Fitting a minibinder to a hibiscus fructosidase inhibitor

A helical protein surface that mixes oily side chains with charged and polar ones poses a chemical problem: a partner must shield the nonpolar parts from water without leaving polar groups buried and unpaired. Here that surface belongs to cell wall / vacuolar inhibitor of fructosidase 1 from Hibiscus trionum, and the partner is a 63-residue minibinder.

Target sequence: MSLGQLPYESTCKQTPFYDLCVSMLGSDPRGSSATVSELGLIAARSVFATASGTLYQIATLLRSATDPNLKKALSGCVDSYNTITKTDIPAAIEALETNNPKKAVSSAADAANEAQRCEDGFGGKSPVSDNNKMVHDRAVILQSIASLLH

Starting binder: EYSGDQRALIRVLRRLLKDDDGGDDTVRRLRRRLDKGEHLSFEEIAKIANEFIDALLKQGRRR

Structure prediction before any mutation:
Amino acid sequence: MSLGQLPYESTCKQTPFYDLCVSMLGSDPRGSSATVSELGLIAARSVFATASGTLYQIATLLRSATDPNLKKALSGCVDSYNTITKTDIPAAIEALETNNPKKAVSSAADAANEAQRCEDGFGGKSPVSDNNKMVHDRAVILQSIASLLH
Amino acid sequence: EYSGDQRALIRVLRRLLKDDDGGDDTVRRLRRRLDKGEHLSFEEIAKIANEFIDALLKQGRRR
């Protein structure tokens, strides 16, 4: 049974999504002994994995879409998720590895904003609302963890 | 062992490989290493995922 002294439990209490945070960080075998910076790296990898899966789903929806308004909204999501996977998360990882927590915070915040931007582009509930929420909430967790390193 | 985030990425790669009949030599080499049971780093898995998804998106744009 858990002793209740895992480092990520204390860190996750400082995020808005405690249960998700514990699930994310506990899924990595290194999470039980990780520093706060290493927990940030675990979170960043989780955002990347979730965002990549979402982008793949967006790509498959785009291939089958015939409605021009749907195609336009999905294309906006491609732009957002490319920013997340190719710019925001790589920058956050580099920032954590080079002890630049301010850059990690801003990169994570942008990733959360990009997931929300994709959702907002549909003018109502999108076909990927659950995916957008999963990416957004994980990026906010990453932002929260990186903020502890100031 | 793979972490949860690595397993999620590998799941994405397996779906991409089912849906794509092409790829560059880098993807094929990393697929071969994964099939041999080699442990791939997050960076290696992420590189494959980015490249395969880019290829999928380019195929969609041809129409």

All structures and binding changes described here are computed predictions, not measurements. The binder faces the target with helices 1 and 3. Each variant adds mutations to the current lead, the best design so far, and is compared with it.

The R15H+F42L variant is predicted to perform far worse than the starting design. Originally, binder Arg15 in helix 1 lies against target Tyr56, and binder Phe42 in helix 3 meets target Arg45, Phe48 and Ile93. The variant cannot be placed reliably on the target, so there are no new contacts to show which mutation does the damage.

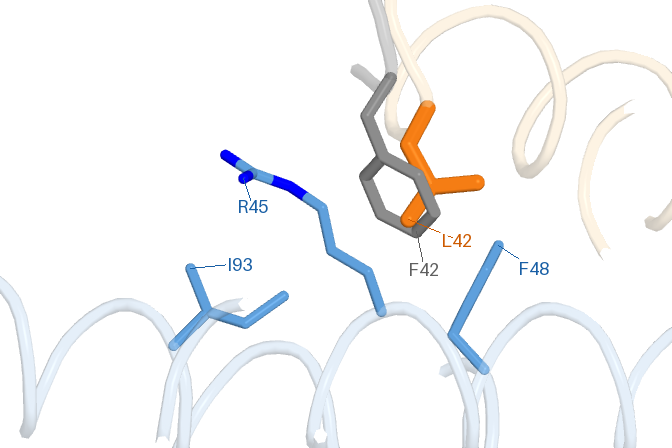
F42L beside target Arg45, Phe48 and Ile93, with the old side chain gray, the new one orange and target residues blue. Only one of the repeated predictions is pictured each time, with dashes for its possible hydrogen bonds; some don't hold up in repeat predictions, and the text doesn't count them.

L16M+F42I is predicted to lower affinity. Methionine at binder position 16 keeps leucine's contact with target Tyr56, but isoleucine at 42 no longer reaches target Ile93. Binder Asn50 and Leu56 also lose target Phe48 and Ala59, respectively. The smaller, branched isoleucine probably cannot span the patch that a phenyl ring covers.

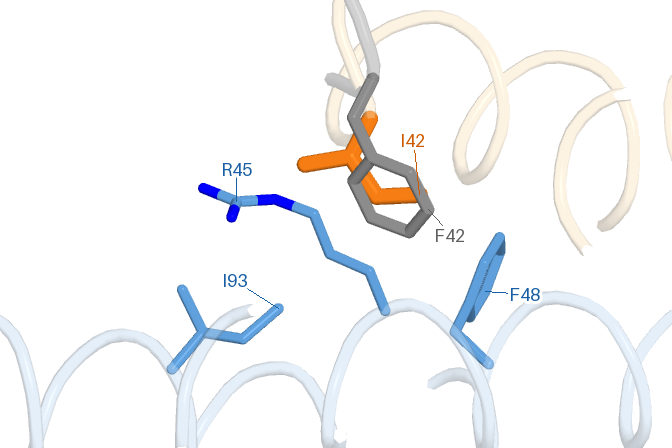
F42I with target Arg45, Phe48 and Ile93.

Carrying V12N+A46M, the binder forms a stronger modelled interaction and becomes the current lead. Binder Val12 only grazes target Gly53 and Tyr56, and asparagine there finds no lasting partner. In helix 3, methionine at 46 keeps alanine's contact with target Phe48 and extends to target Ile93. Binder Asn50 also gains a hydrogen bond to the backbone of target Thr85. Fuller hydrophobic packing is a plausible cause, though neither mutation is tested alone.

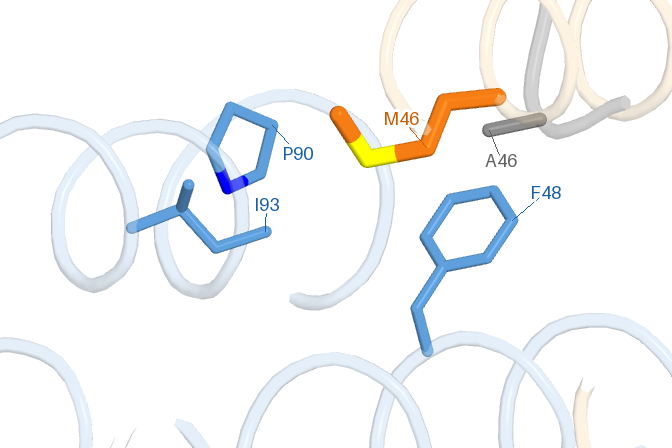
A46M with target Phe48, Pro90 and Ile93.

Calculations indicate that F42S+M46W+L56E strongly disfavors complex formation. In the current lead, binder Phe42 and Met46 share target Phe48 and Ile93, while binder Leu56 rests on target Tyr56 and Ala59. No dependable arrangement emerges for the variant. Removing a ring, adding bulk and introducing charge along one nonpolar face could each contribute.

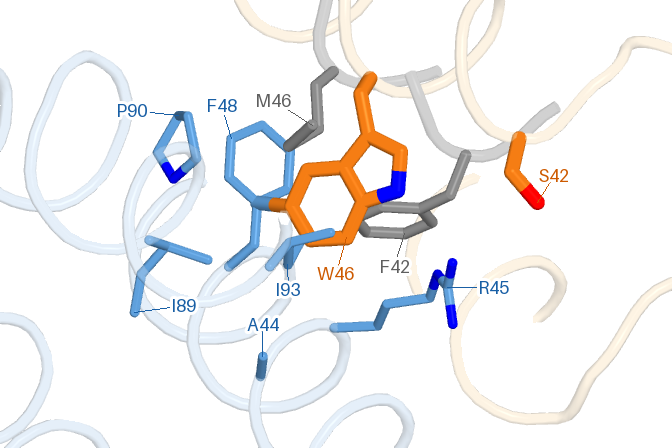
M46W and F42S with target residues including Arg45, Phe48, Pro90 and Ile93.

Against the target, L16F+F42L+F52Y is expected to do worse than the current lead. Binder positions 16 and 52 both stay in contact with target Tyr56. Leucine at 42, however, retains only target Arg45, giving up Phe48 and Ile93. That loss is the likeliest explanation, and it suggests that hydrophobicity alone is insufficient at this position.

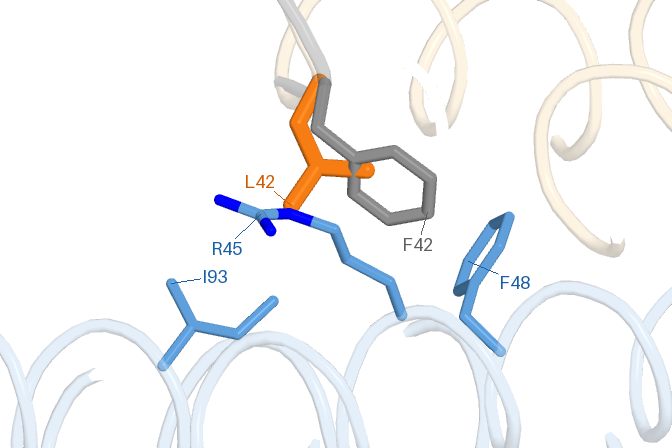
F42L with target Arg45, Phe48 and Ile93.

The prediction classes N50G+G60E as affinity-lowering. Binder Asn50 in helix 3 touches target Phe48 and Lys86 and hydrogen-bonds to the backbone of target Thr85. Glycine gives up all of this, and it also tends to destabilize helices. In the binder's tail, Glu60 gains packing against target Leu62 and Arg63, apparently too little to compensate.

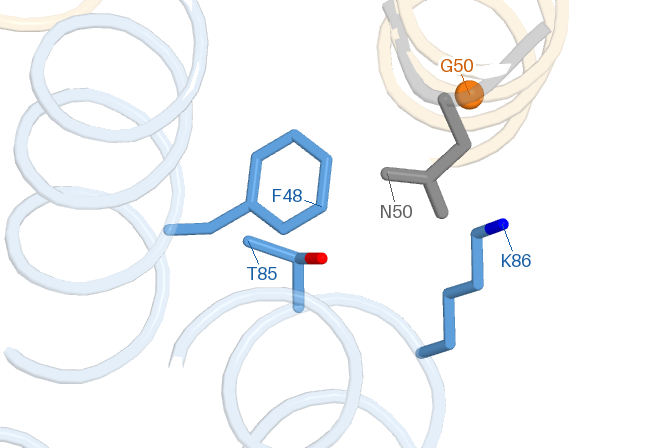
N50G with target Phe48, Thr85 and Lys86.

With D5E+M46K, the computed interaction is weaker than the current lead's. At binder position 5 in helix 1, glutamate preserves aspartate's hydrogen bond to target Ser46 and salt bridge to target Arg138. Lysine at 46 keeps target Phe48 but loses Ile93, and binder Asn50 loses its hydrogen bond. Although lysine is long and flexible like methionine, its charged tip probably suits this oily patch poorly.

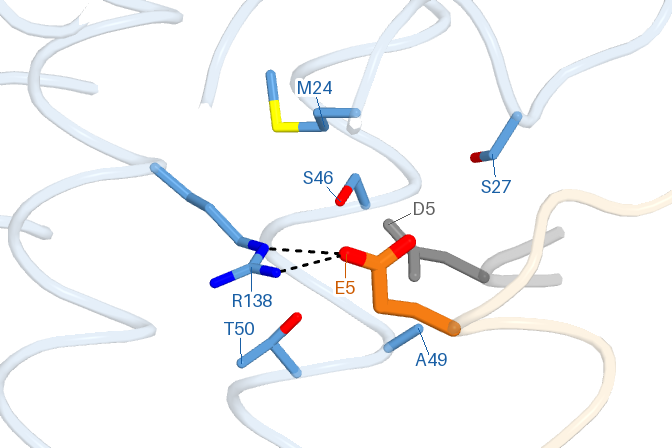
D5E with target residues including Ser46 and Arg138.

By calculation, D5K+L16R+F42H is much less favorable to complex formation. The binder shifts, and lysine at position 5 loses the links to target Ser46 and Arg138, as might follow from reversing a charge beside arginine. Binder Arg16 only brushes target Tyr56, and binder His42 holds target Arg45 alone. Several anchors weaken together, so their effects cannot be separated.

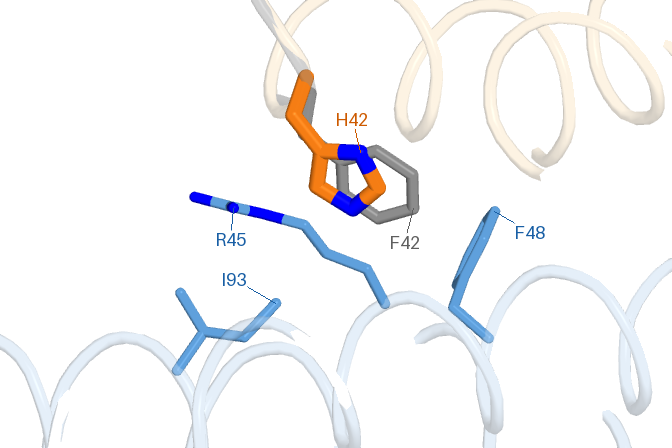
F42H with target Arg45, Phe48 and Ile93.

R7T+D54Y performs worse than the current lead in the predictions. Binder position 7 has no stable target contact with either side chain. In helix 3, binder Asp54 forms a salt bridge with target Lys86, and tyrosine removes it without finding another partner. The missing charge pair is the simplest explanation.

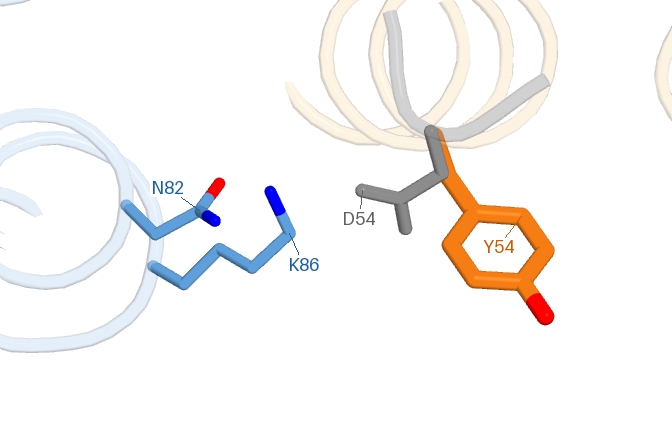
D54Y with target Asn82 and Lys86.

D5E+D20F is predicted to enhance affinity, and both mutations pass into the current lead. Binder Glu5 again keeps the hydrogen bond to target Ser46 and the salt bridge to target Arg138. Position 20, in binder helix 1, makes no persistent contact as either aspartate or phenylalanine. The contacts do not explain this gain.

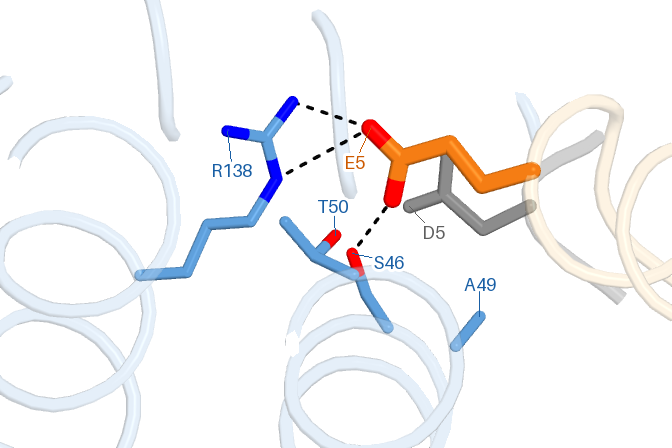
D5E with target Ser46, Ala49, Thr50 and Arg138.

Carrying Y2L+Q59W, the binder is expected to hold the target more weakly than the current lead does. Near the binder's amino terminus, position 2 skims target Pro29 before and after mutation. In helix 3, tryptophan at 59 loses glutamine's faint touch on target Arg63. Such marginal changes leave the decline unexplained.

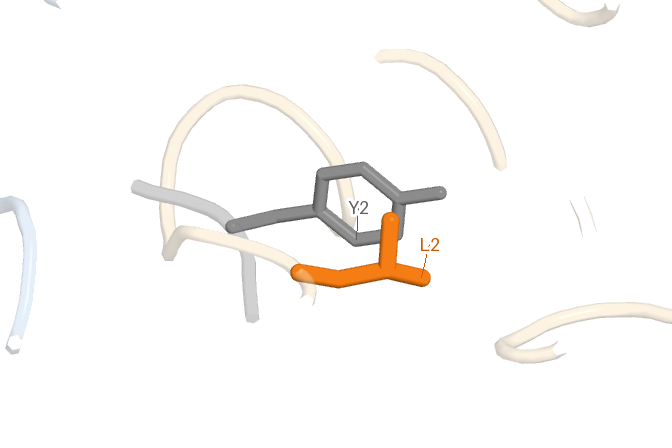
Y2L, with no target residue near enough to be drawn.

Calculations indicate that L9V+A49F+R61F favors complex formation, making this variant the current lead. Valine at binder position 9 retains target Phe48 and Ala49. In helix 3, binder Ala49 touches only target Phe48, whereas phenylalanine also reaches target Ser52, Leu55 and Thr85. In the tail, binder Phe61 replaces an unengaged arginine and settles against target Ala59, Leu62 and Val78.

The binder also shifts: its Asn12 now hydrogen-bonds to target Ser52, while its Glu5 loses the hydrogen bond to target Ser46 and approaches the like charge of target Asp28. The two new rings plausibly bury enough surface to outweigh those costs, though neither can be credited alone.

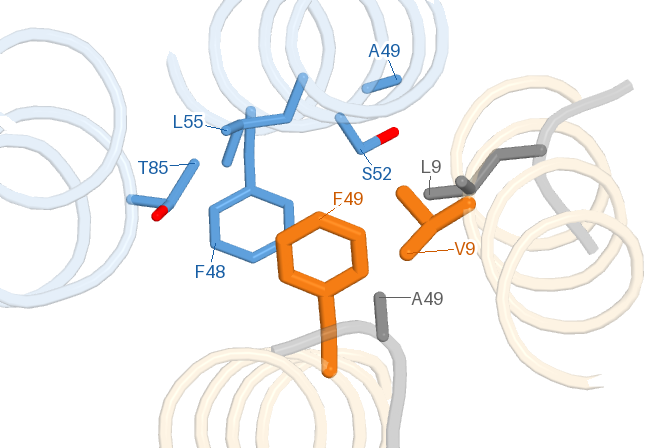
A49F and L9V with target Phe48, Ala49, Ser52, Leu55 and Thr85.

The F20I+F49M variant is predicted to fare far worse than the current lead. In that repositioned lead, binder Phe20 lies against target Ala59 and Arg63, contacts that isoleucine fails to keep. Methionine at 49 holds target Phe48 and Ser52 but loses Leu55 and Thr85, and binder Asn12 loses its hydrogen bond. Both replacements are hydrophobic, which suggests that the breadth and shape of the rings matter.

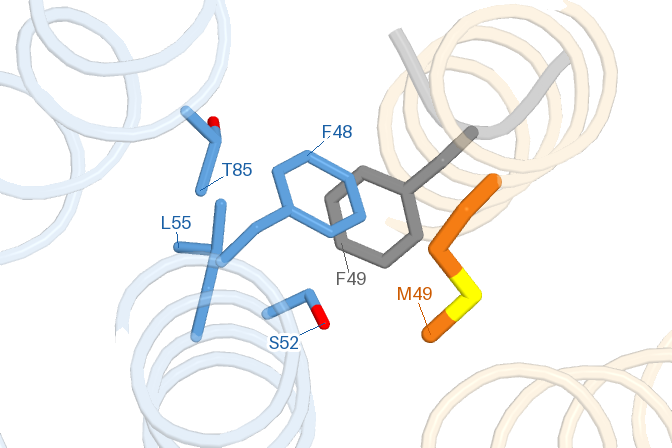
F49M with target Phe48, Ser52, Leu55 and Thr85.

G4P+H39E is computed to be affinity-enhancing and becomes the current lead. Binder Gly4 has no regular partner, but proline nestles against target Asp28 and Pro29. Binder loop position 39 remains out of contact, while binder Asn12 gains a hydrogen bond to the backbone of target Ala49. Proline is often comfortable at the start of a helix and may add both rigidity and packing here, although a contribution from H39E cannot be excluded.

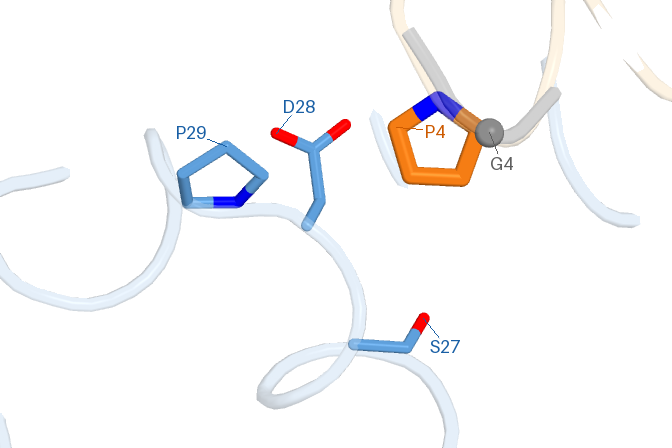
G4P with target Ser27, Asp28 and Pro29.

With A8V+F20P, the modelled interaction is far weaker than the current lead's. Valine at binder position 8 firms up a glancing contact with target Ala49, but proline at 20 abandons target Ala59 and Arg63. Binder Asn12 also loses packing against target Ser52 and Gly53. Proline cannot donate a backbone hydrogen bond, so this late in helix 1 it may distort the helix as well as remove the ring's contacts.

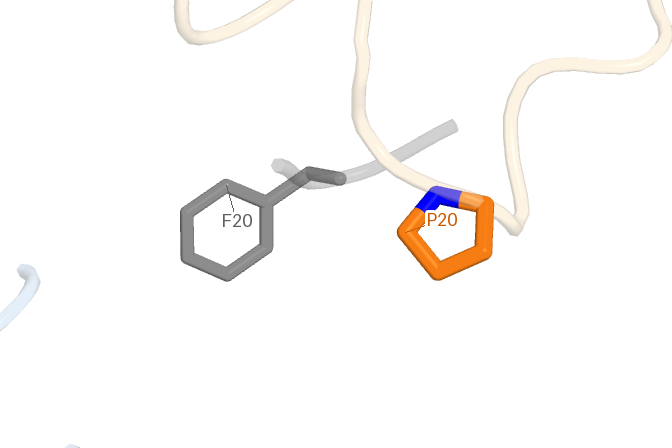
F20P, with the old binder overlaid on the new pose and no target residue near enough to be drawn.

Calculations indicate that V9Q+M46V greatly disfavors the complex. Glutamine at binder position 9 keeps target Ala49 but loses Phe48. Valine at 46 keeps target Phe48 but loses Pro90 and Ile93. The binder shifts, and its Pro4 and Glu5 part from target Asp28. A polar side chain and a shortened one probably loosen the same hydrophobic cluster from two sides.

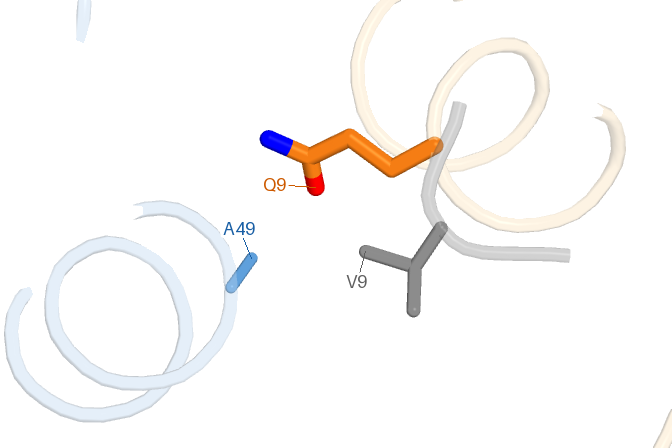
V9Q with target Ala49, the old binder overlaid on the new pose.

The best design overall is the lead produced by G4P+H39E. It carries G4P+D5E+L9V+V12N+D20F+H39E+A46M+A49F+R61F and is predicted to bind far better than the starting design, with a confidently modelled interface.

Final binder: EYSPEQRAVIRNLRRLLKDFDGGDDTVRRLRRRLDKGEELSFEEIMKIFNEFIDALLKQGFRR

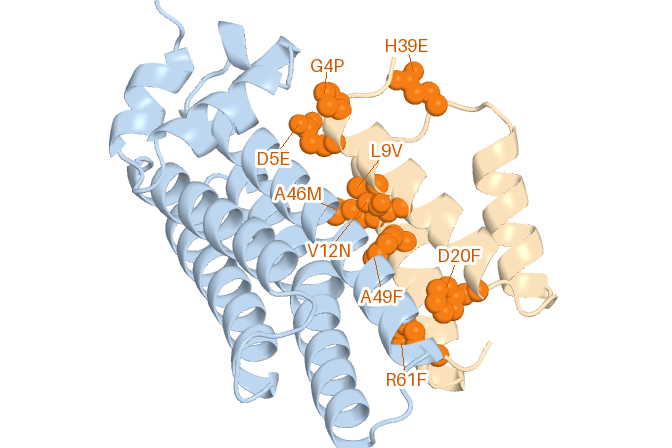
The final complex, with the target pale blue, the binder pale orange and side chains that differ from the start as orange spheres.

The predictions favor a binder that surrounds target Phe48 with nonpolar side chains: phenylalanine at binder positions 42 and 49, a long, uncharged methionine at 46 reaching target Pro90 and Ile93, and an aliphatic residue at 9. Farther along, binder Arg15 and Leu16 cover target Tyr56, while rings at binder positions 20 and 61 flank target Ala59. The favored polar contacts join binder Asn12 to target Ser52 and the Ala49 backbone, binder Asn50 to target Thr85, and binder Asp54 to target Lys86. Proline at 4 and an acidic residue at 5 appear to suit the start of helix 1.

Because the mutations come in groups, these preferences remain inferences. On that basis, the predictions argue against replacing the binder's phenylalanines at 20, 42 or 49, putting a short, charged or very bulky residue at 46, making position 9 polar, removing the polar side chains at 50 and 54, or placing proline late in helix 1.